The target was a YadA C-terminal domain-containing protein from Pasteurellaceae, and the sequence used may be just one of its domains. The site lay across several β-strands and their adjoining loops.

Target sequence: MADGVKPTDAVNKRQLDKVSADLDKTKRKLKAGVAGAVAVANIPQVTQAGANLLGVGVGNYNGESAIAVGYSKASDNNKVILKMSAGATTQGDYTFGAGMGYQWK

The starting design was a helical minibinder of 86 residues: HPKSYYLKLIGDLIEQLPKYVDTLISILDLILGPDSKENKRNKRNIARGFKRQFKALVKGFEAVENVGDDPEEIMAAFAAAYIKAN

The two are predicted to dock like this:
């Protein structure tokens, strides 16, 4: 059976199999993205004034995994905290993030 | 005052940035192994992305120098400049 071209044409098995394969790939990449977010979320944050912290986080979601590294720093008076992160997933995608906070008593 | 804390923080980071990136790459070498094409690509892309995030943070902090001490204005200036630089 030839490929469907017109809107009223039937699709053949080859056309359906391609859609199914594309869906499977999209699903794996999205699951890996979730694992990447989990990895970033588990990187520890600096807890002492003036300190620097280098950290690693890992994540897994439904069979996909990720690793992330991060850096955080607190100002000398401990009022300002910044952080950055970068990670890689088992699907070959990358995640990046940064943040800033202000804290007081 | 809050702005002097930002300036010192950024100055310290600029001086240490290459060392922090090298340290993160060394950590990745311990975890991922040093020898495959895939691991080398991952390390390069992570290091490149991390430097981009640092540069965007610097642009955000530079924008804070141009506003007053209102926390809402500080956060807005930081966010707008960070997004623009990224």
């Amino acid at each position: 059976m030839a490929d469907g071209v017109k809107p009223t044409d039937a699709v053949n098995k080859r056309q359906l199999d391609k859609v199914s394969a594309d869906l499977d790939k999209t699903k794996r990449k999205l699951k890996a993205g979730v694992a990447g977010a989990v990895a970033v979320a588990n990187i520890p944050q600096v807890t002492q004034a003036g300190a620097n912290l280098l950290g690693v986080g890992v994540g897994n979601y439904n069979g996909e995994s990720a690793i992330a590294v991060g850096y955080s720093k607190a100002s000398d008076n401990n009022k300002v905290i910044l952080k950055m992160s970068a990670g890689a997933t088992t699907q070959g995608d990358y995640t990046f993030g940064a943040g800033m906070g202000y804290q007081w008593k | 005052h809050p702005k002097s804390y930002y300036l010192k923080l950024i100055g310290d980071l600029i001086e240490q940035l290459p060392k922090y990136v090298d340290t993160l790459i060394s950590i990745l070498d311990l975890i991922l192994g040093p020898d495959s094409k895939e691991n080398k690509r991952n390390k390069r892309n992570i290091a490149r992305g991390f430097k981009r995030q640092f540069k965007a943070l610097v642009k955000g902090f530079e924008a804070v120098e141009n506003v007053g001490d209102d926390p809402e204005e500080i956060m807005a200036a930081f966010a707008a400049a960070y997004i623009k630089a990224n």

All structures and effects on binding below were computational judgments about a predicted interface, not measurements.

For the mutant Ser26Lys/Phe50Glu, predicted affinity went up, making it the working design. The starting binder could not be placed reliably on the target, whereas this one could. Lys26 in helix 1 made no lasting contact, and Glu50 in helix 2 only grazed target Phe96, so the contacts did not explain the gain.

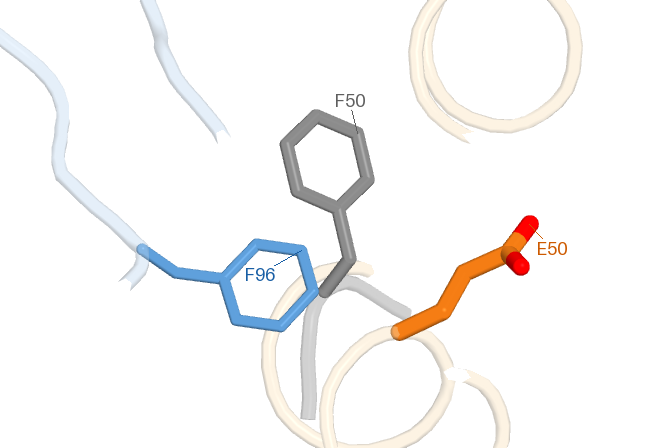
Phe50Glu beside target Phe96, with the old binder laid onto the new pose, the old side chain in gray, the new in orange and the target's residues in blue. Dashes in these pictures mark polar contacts in a single prediction; some don't hold up in repeat predictions, and the text doesn't count them.

With Asp12Glu/Leu13Lys, the binder was predicted to rank below the working design. In helix 1, Asp12 had rested against target Lys73, and Leu13 against target Tyr71, Leu82 and Met84. The mutant had no reliable pose, plausibly because lysine brought a charge into that nonpolar patch, although Glu12 may have contributed.

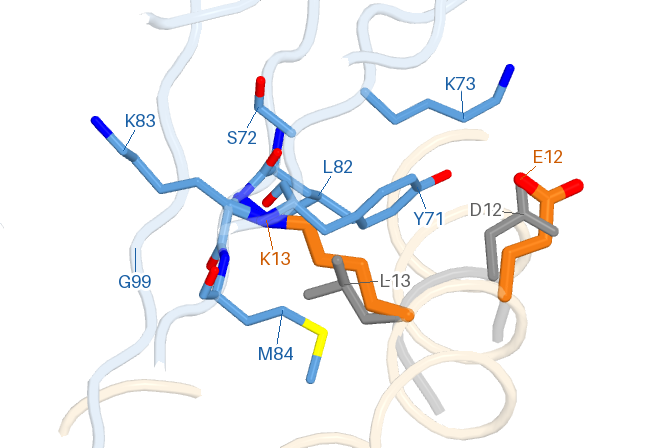
Leu13Lys and Asp12Glu with target Tyr71, Lys73, Leu82 and Met84.

The computed binding change for Asp12Ile/Gly49Ile was a large decrease, and the pose again became uncertain. Ile12 removed the acid beside target Lys73. Gly49 in helix 2 had only brushed target Tyr94 and Phe96, and a branched side chain may not have fitted against those rings.

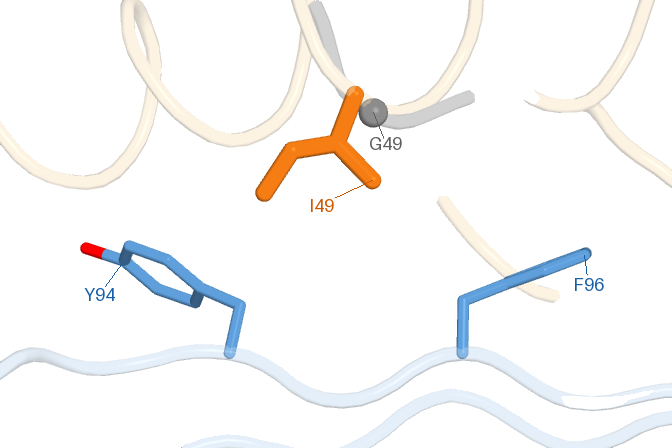
Gly49Ile with target Tyr94 and Phe96.

For Tyr20Phe/Glu50Arg/Gln53His, predicted affinity went down. Phe20 in helix 1 kept the tyrosine's contacts with target Val69, Tyr71, Met84, Ser85 and Ala86. In helix 2, Arg50 lay more fully against target Phe96, while His53 kept Phe96 and added target Gly97. These closer contacts offered no evident reason for the decline.

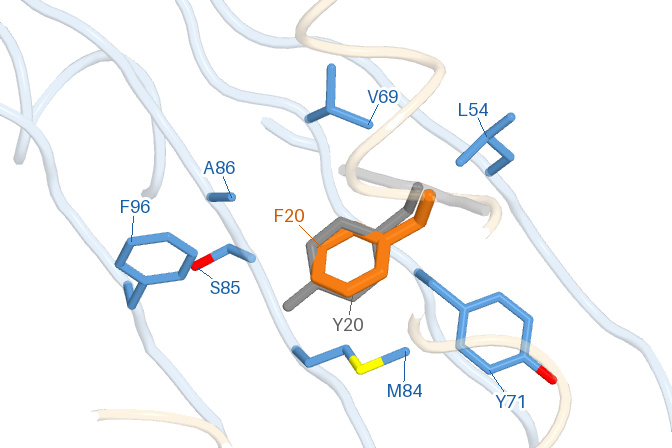
Tyr20Phe with target Val69, Tyr71, Met84, Ser85 and Ala86.

With Tyr5Asp/Tyr20Ile, the binder was predicted to rank far above the working design, and both mutations were kept. Early in helix 1, Tyr5 had leaned on target loop residues Ser75 and Asn77, whereas Asp5 just reached Asn77. Ile20 retained target Val69, Tyr71, Met84 and Ala86 but released Ser85. A compact aliphatic side chain may have seated the helix better than a ring, though the two mutations were not separated. Binder Lys8 also ended up near the like charge of target Lys73.

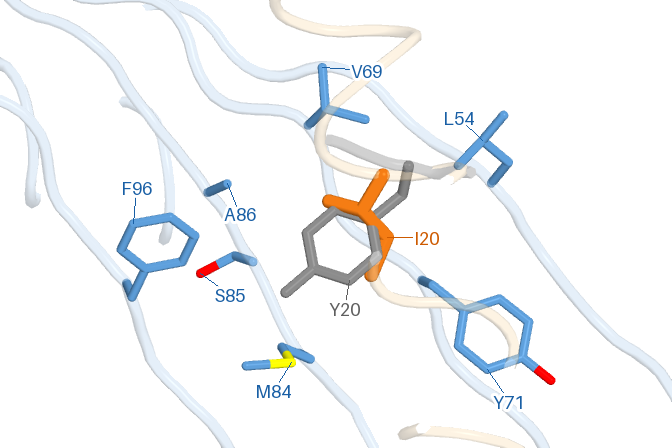
Tyr20Ile with target Val69, Tyr71, Met84 and Ala86.

For Asn66Gln/Ala80Val, computed binding was essentially unchanged, and the working design stayed as it was. Neither binder position, in helices 2 and 3 respectively, held a steady contact with the target before or after, consistent with a neutral result.

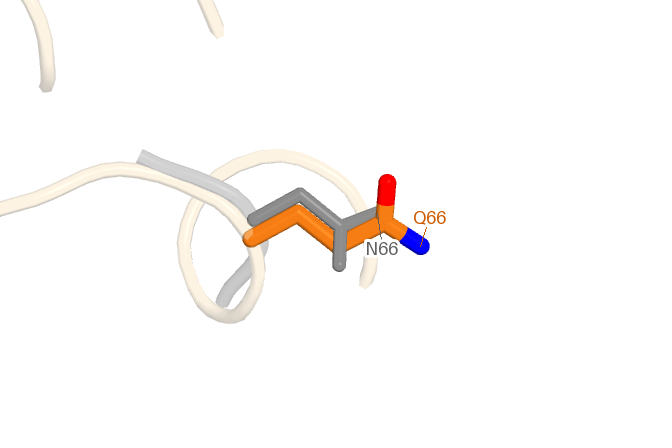
Asn66Gln, with no target residue near enough to be drawn.

For Tyr6His/Leu9Ile/Asn42Arg, predicted affinity fell sharply, and no dependable pose remained. In helix 1, Tyr6 had covered target Val80 and Met100, and Leu9 had sat among target Lys73, Ser75, Val80 and Leu82. Asn42 in helix 2 had merely skimmed target Gly92. A smaller, more polar histidine and a β-branched isoleucine could have loosened neighbouring contacts together, but a role for Arg42 could not be excluded.

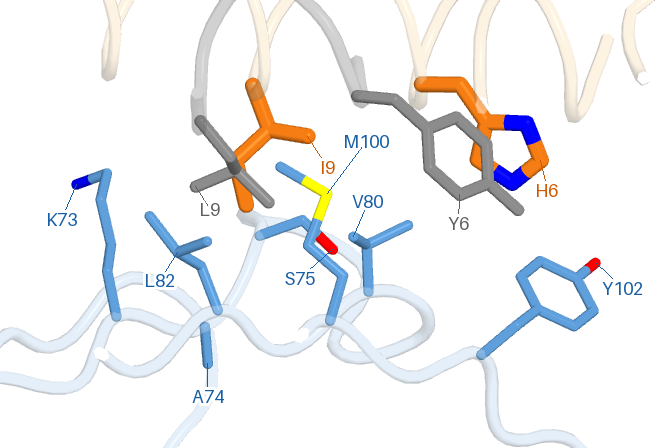
Leu9Ile and Tyr6His with target Lys73, Ser75, Val80, Leu82 and Met100.

With Asp12Ala/Leu13Arg, the binder was predicted to rank far below the working design. Ala12 only grazed target Tyr71 and Lys73, and binder Lys8 no longer sat near that lysine. Leu13 had touched target Tyr71, Leu82, Lys83 and Met84; Arg13 kept Leu82 and Met84 and hydrogen-bonded to the target backbone at Lys83 and Gly99. Those bonds probably did not repay the cost of placing a charge on a nonpolar surface.

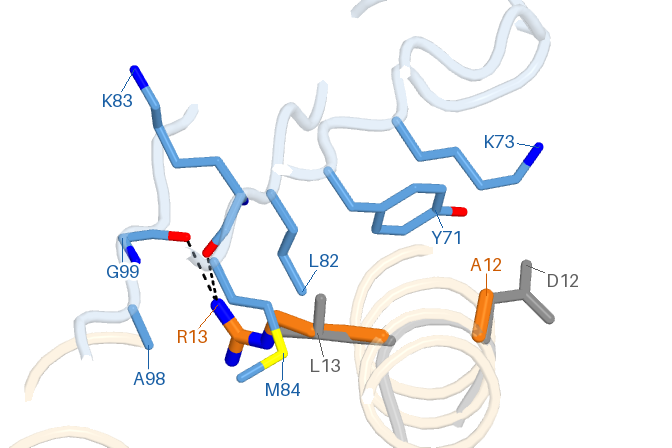
Leu13Arg and Asp12Ala with target Tyr71, Lys73, Leu82, Lys83, Met84 and Gly99.

Computed binding for His1Ser/Ile10Leu/Leu13Met showed little change, and the mutations were not kept. Leu10, like isoleucine, met target Leu82 and Met100, and Met13 preserved the contacts of Leu13, suggesting that both positions tolerated similar hydrophobic residues. Ser1 lost the terminal histidine's contact with target Tyr102, which binder Pro2 picked up. Binder Asp5 also reached target Val80, and binder Tyr6 hydrogen-bonded to the backbone of target Gly101.

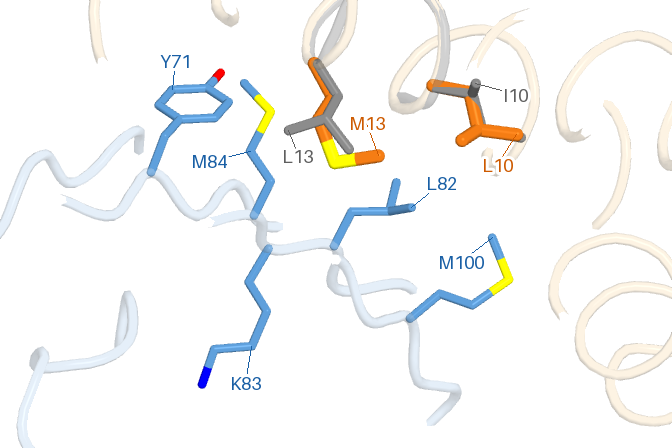
Leu13Met and Ile10Leu with target Tyr71, Leu82, Met84 and Met100.

For Thr23Ile/Phe54His, predicted affinity rose, and this mutant became the working design. In helix 1, Thr23 had touched only target Val69, while Ile23 also reached target Leu54. Binder position 54 in helix 2 made no lasting contact either way, so wider hydrophobic coverage by Ile23 was the likelier, though unproven, cause. Elsewhere, binder Asp5 gained target Ser75 and Val80, binder Tyr6 gained target Leu82, and binder Ile20 left target Tyr71.

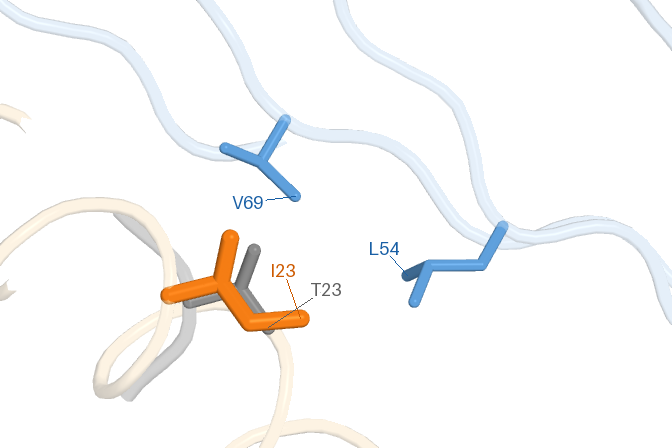
Thr23Ile with target Leu54 and Val69.

With Tyr6Leu/Ile23Phe, the binder was expected to rank below the working design. Leu6 kept target Val80, Leu82 and Met100, and Phe23 added target Val56 to Leu54 and Val69. However, binder Asp5 lost target Ser75 and Val80, and binder Leu9 lost target Ala74. Changing the bulk at both ends of helix 1 may have disturbed its seating.

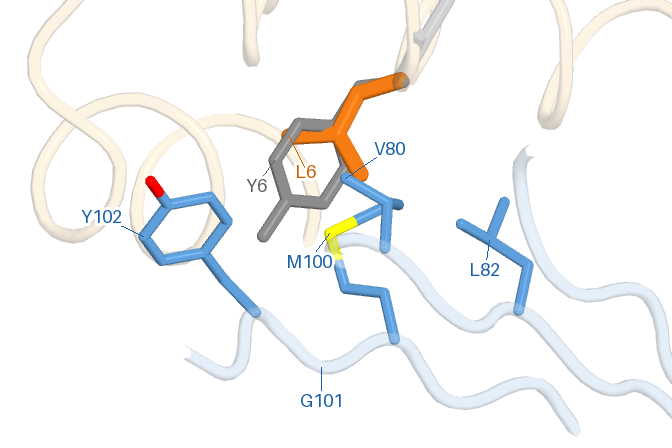
Tyr6Leu with target Val80, Leu82 and Met100.

The computed binding change for Leu13Asp/Gln53Ser was a large decrease. Asp13 stayed against target Tyr71 and Leu82, even hydrogen-bonding to the tyrosine, but lost target Lys83 and Met84. The shorter Ser53 kept target Phe96 without the glutamine's hydrogen bond to the backbone of target Gly97. Together with the lysine and arginine mutants, this suggested that neither charge suited binder position 13.

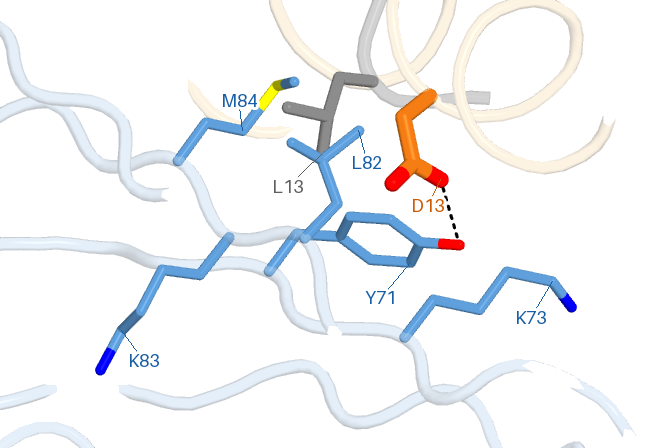
Leu13Asp with target Tyr71, Leu82, Lys83 and Met84.

For Leu9Tyr/Glu50Gln, predicted affinity dropped. Tyr9 retained target Lys73, Ser75 and Leu82 but lost Ala74 and Val80, and nearby binder Asp5 and Tyr6 also shed contacts. Gln50 lay against target Phe96, as Glu50 by then did. The losses pointed to a poor fit for the ring in the space leucine had filled, although the missing charge at position 50 might also have mattered.

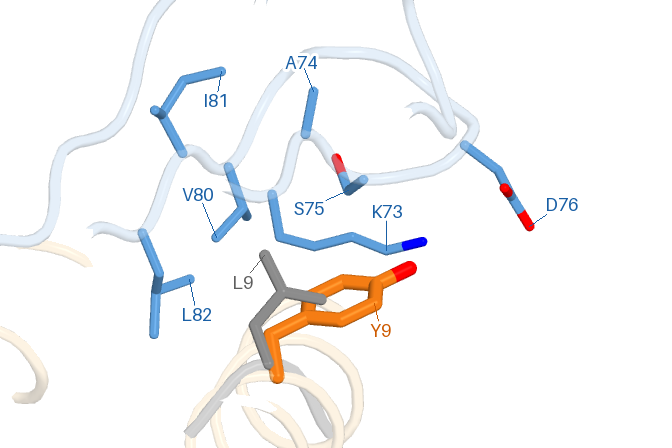
Leu9Tyr with target Lys73, Ala74, Ser75, Val80 and Leu82.

With Pro2Val/Tyr82Phe, the binder was predicted to rank below the working design. Val2, at the start of helix 1, still met target Tyr102, and Phe82 in helix 3 still met target Ala98. The cost may have been indirect: binder Glu50 left target Phe96 and binder Gln53 lost its bond to target Gly97, although binder Tyr6 gained one to the backbone of target Gly101.

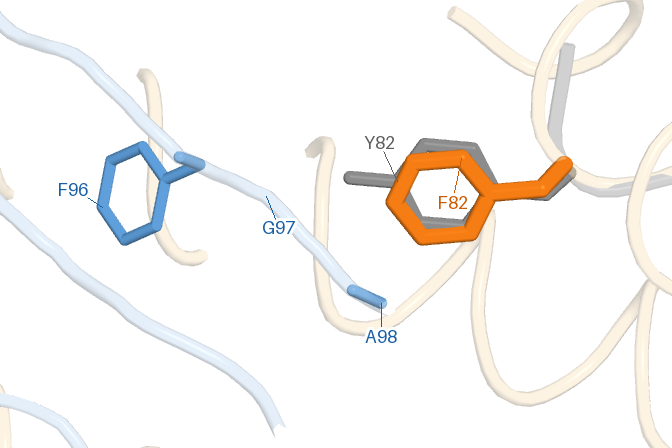
Tyr82Phe with target Phe96, Gly97 and Ala98.

Modelled binding for Ile20Gln/Tyr82Lys decreased. Gln20 kept the isoleucine's contacts with target Val69, Met84, Ser85 and Ala86 and added hydrogen bonds to the backbone of Val69 and Met84. Lys82 scarcely reached target Ala98, where tyrosine had rested. Stripping water from the glutamine amide may have cost more than its bonds returned, or the weaker helix 3 contact may have been responsible.

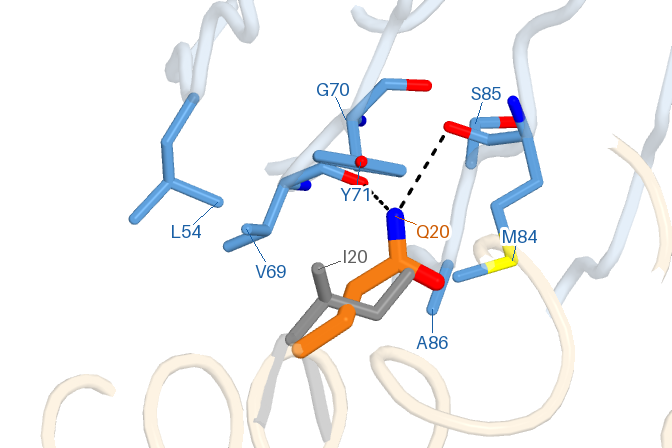
Ile20Gln with target Val69, Met84, Ser85 and Ala86.

For Gly49Ala/Glu50Asp, predicted affinity went down. Ala49 pressed on target Tyr94, while the shorter Asp50 left target Phe96 and only brushed Tyr94. Binder Gln53 lost its bond to target Gly97, and binder Phe78 lost target Ala98. As with isoleucine, a side chain at position 49 may have held helix 2 off the strands, though neither substitution was tried alone.

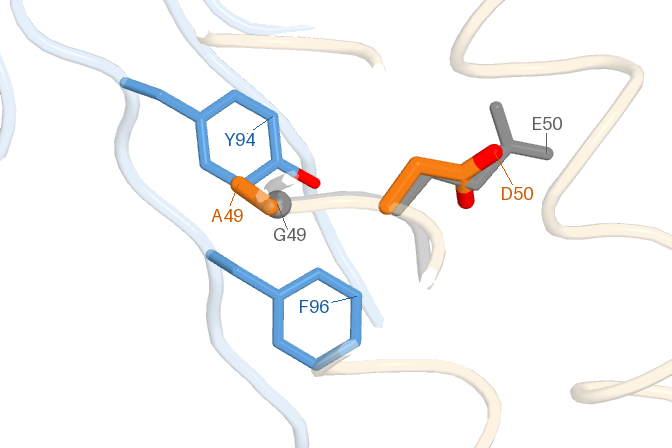
Gly49Ala and Glu50Asp with target Tyr94 and Phe96.

With Tyr6Phe/Lys8Glu/Lys19Val, the binder was predicted to rank above the working design, and all three helix 1 mutations were kept. Phe6 held target Val80, Leu82 and Met100 and added Tyr102. Glu8 made no steady contact but removed the positive charge near target Lys73, which now formed a salt bridge with binder Asp12. Val19 gave up a faint contact with target Leu54. Binder Asp5 gained a hydrogen bond to target Asn77, while binder Tyr82 left target Ala98. Both aromatic packing and relief of repulsion could have contributed.

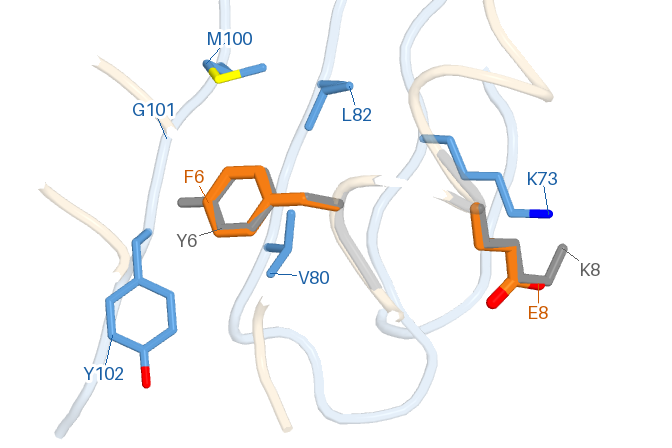
Tyr6Phe and Lys8Glu with target Lys73, Val80, Leu82, Met100 and Tyr102.

That mutant was the best design overall, with a confidently modelled interface and predicted binding far better than the start. It carried Tyr5Asp/Tyr6Phe/Lys8Glu/Lys19Val/Tyr20Ile/Thr23Ile/Ser26Lys/Phe50Glu/Phe54His.

Final sequence: HPKSDFLELIGDLIEQLPVIVDILIKILDLILGPDSKENKRNKRNIARGEKRQHKALVKGFEAVENVGDDPEEIMAAFAAAYIKAN

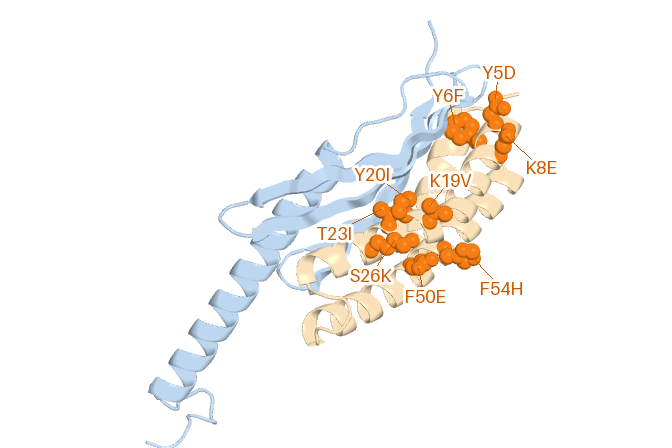
The whole final complex, with the target in pale blue, the binder in pale orange and side chains that differ from the start as orange spheres.

The predictions favored a continuous hydrophobic face on helix 1, laid across the target's strands, although mutations always came in groups and each positional preference remained an inference. Binder Phe6, Leu9 and Ile10 covered the patch around target Val80, Leu82 and Met100, with phenylalanine or tyrosine preferred at 6 and leucine at 9. Position 13 suited leucine or methionine against target Tyr71, Leu82 and Met84, and isoleucine suited 20 and 23 near target Val69. Binder Leu17, Val21, Leu24, Ile27 and Leu28 extended this face, and Met75 and Phe78 in helix 3 met target Met100, but none of these was varied.

Around that core, the predictions favored binder Asp5 by target Asn77, binder Asp12 by target Lys73 with no competing positive charge, and binder Gly49, Glu50 and Gln53 near target Phe96 and Gly97. They disfavored charge at binder position 13, aromatic or polar residues at 20, reshaping the leucine at 9 and added bulk at 49. Mutants that traded a hydrophobic core residue for new hydrogen bonds were consistently predicted to bind less well.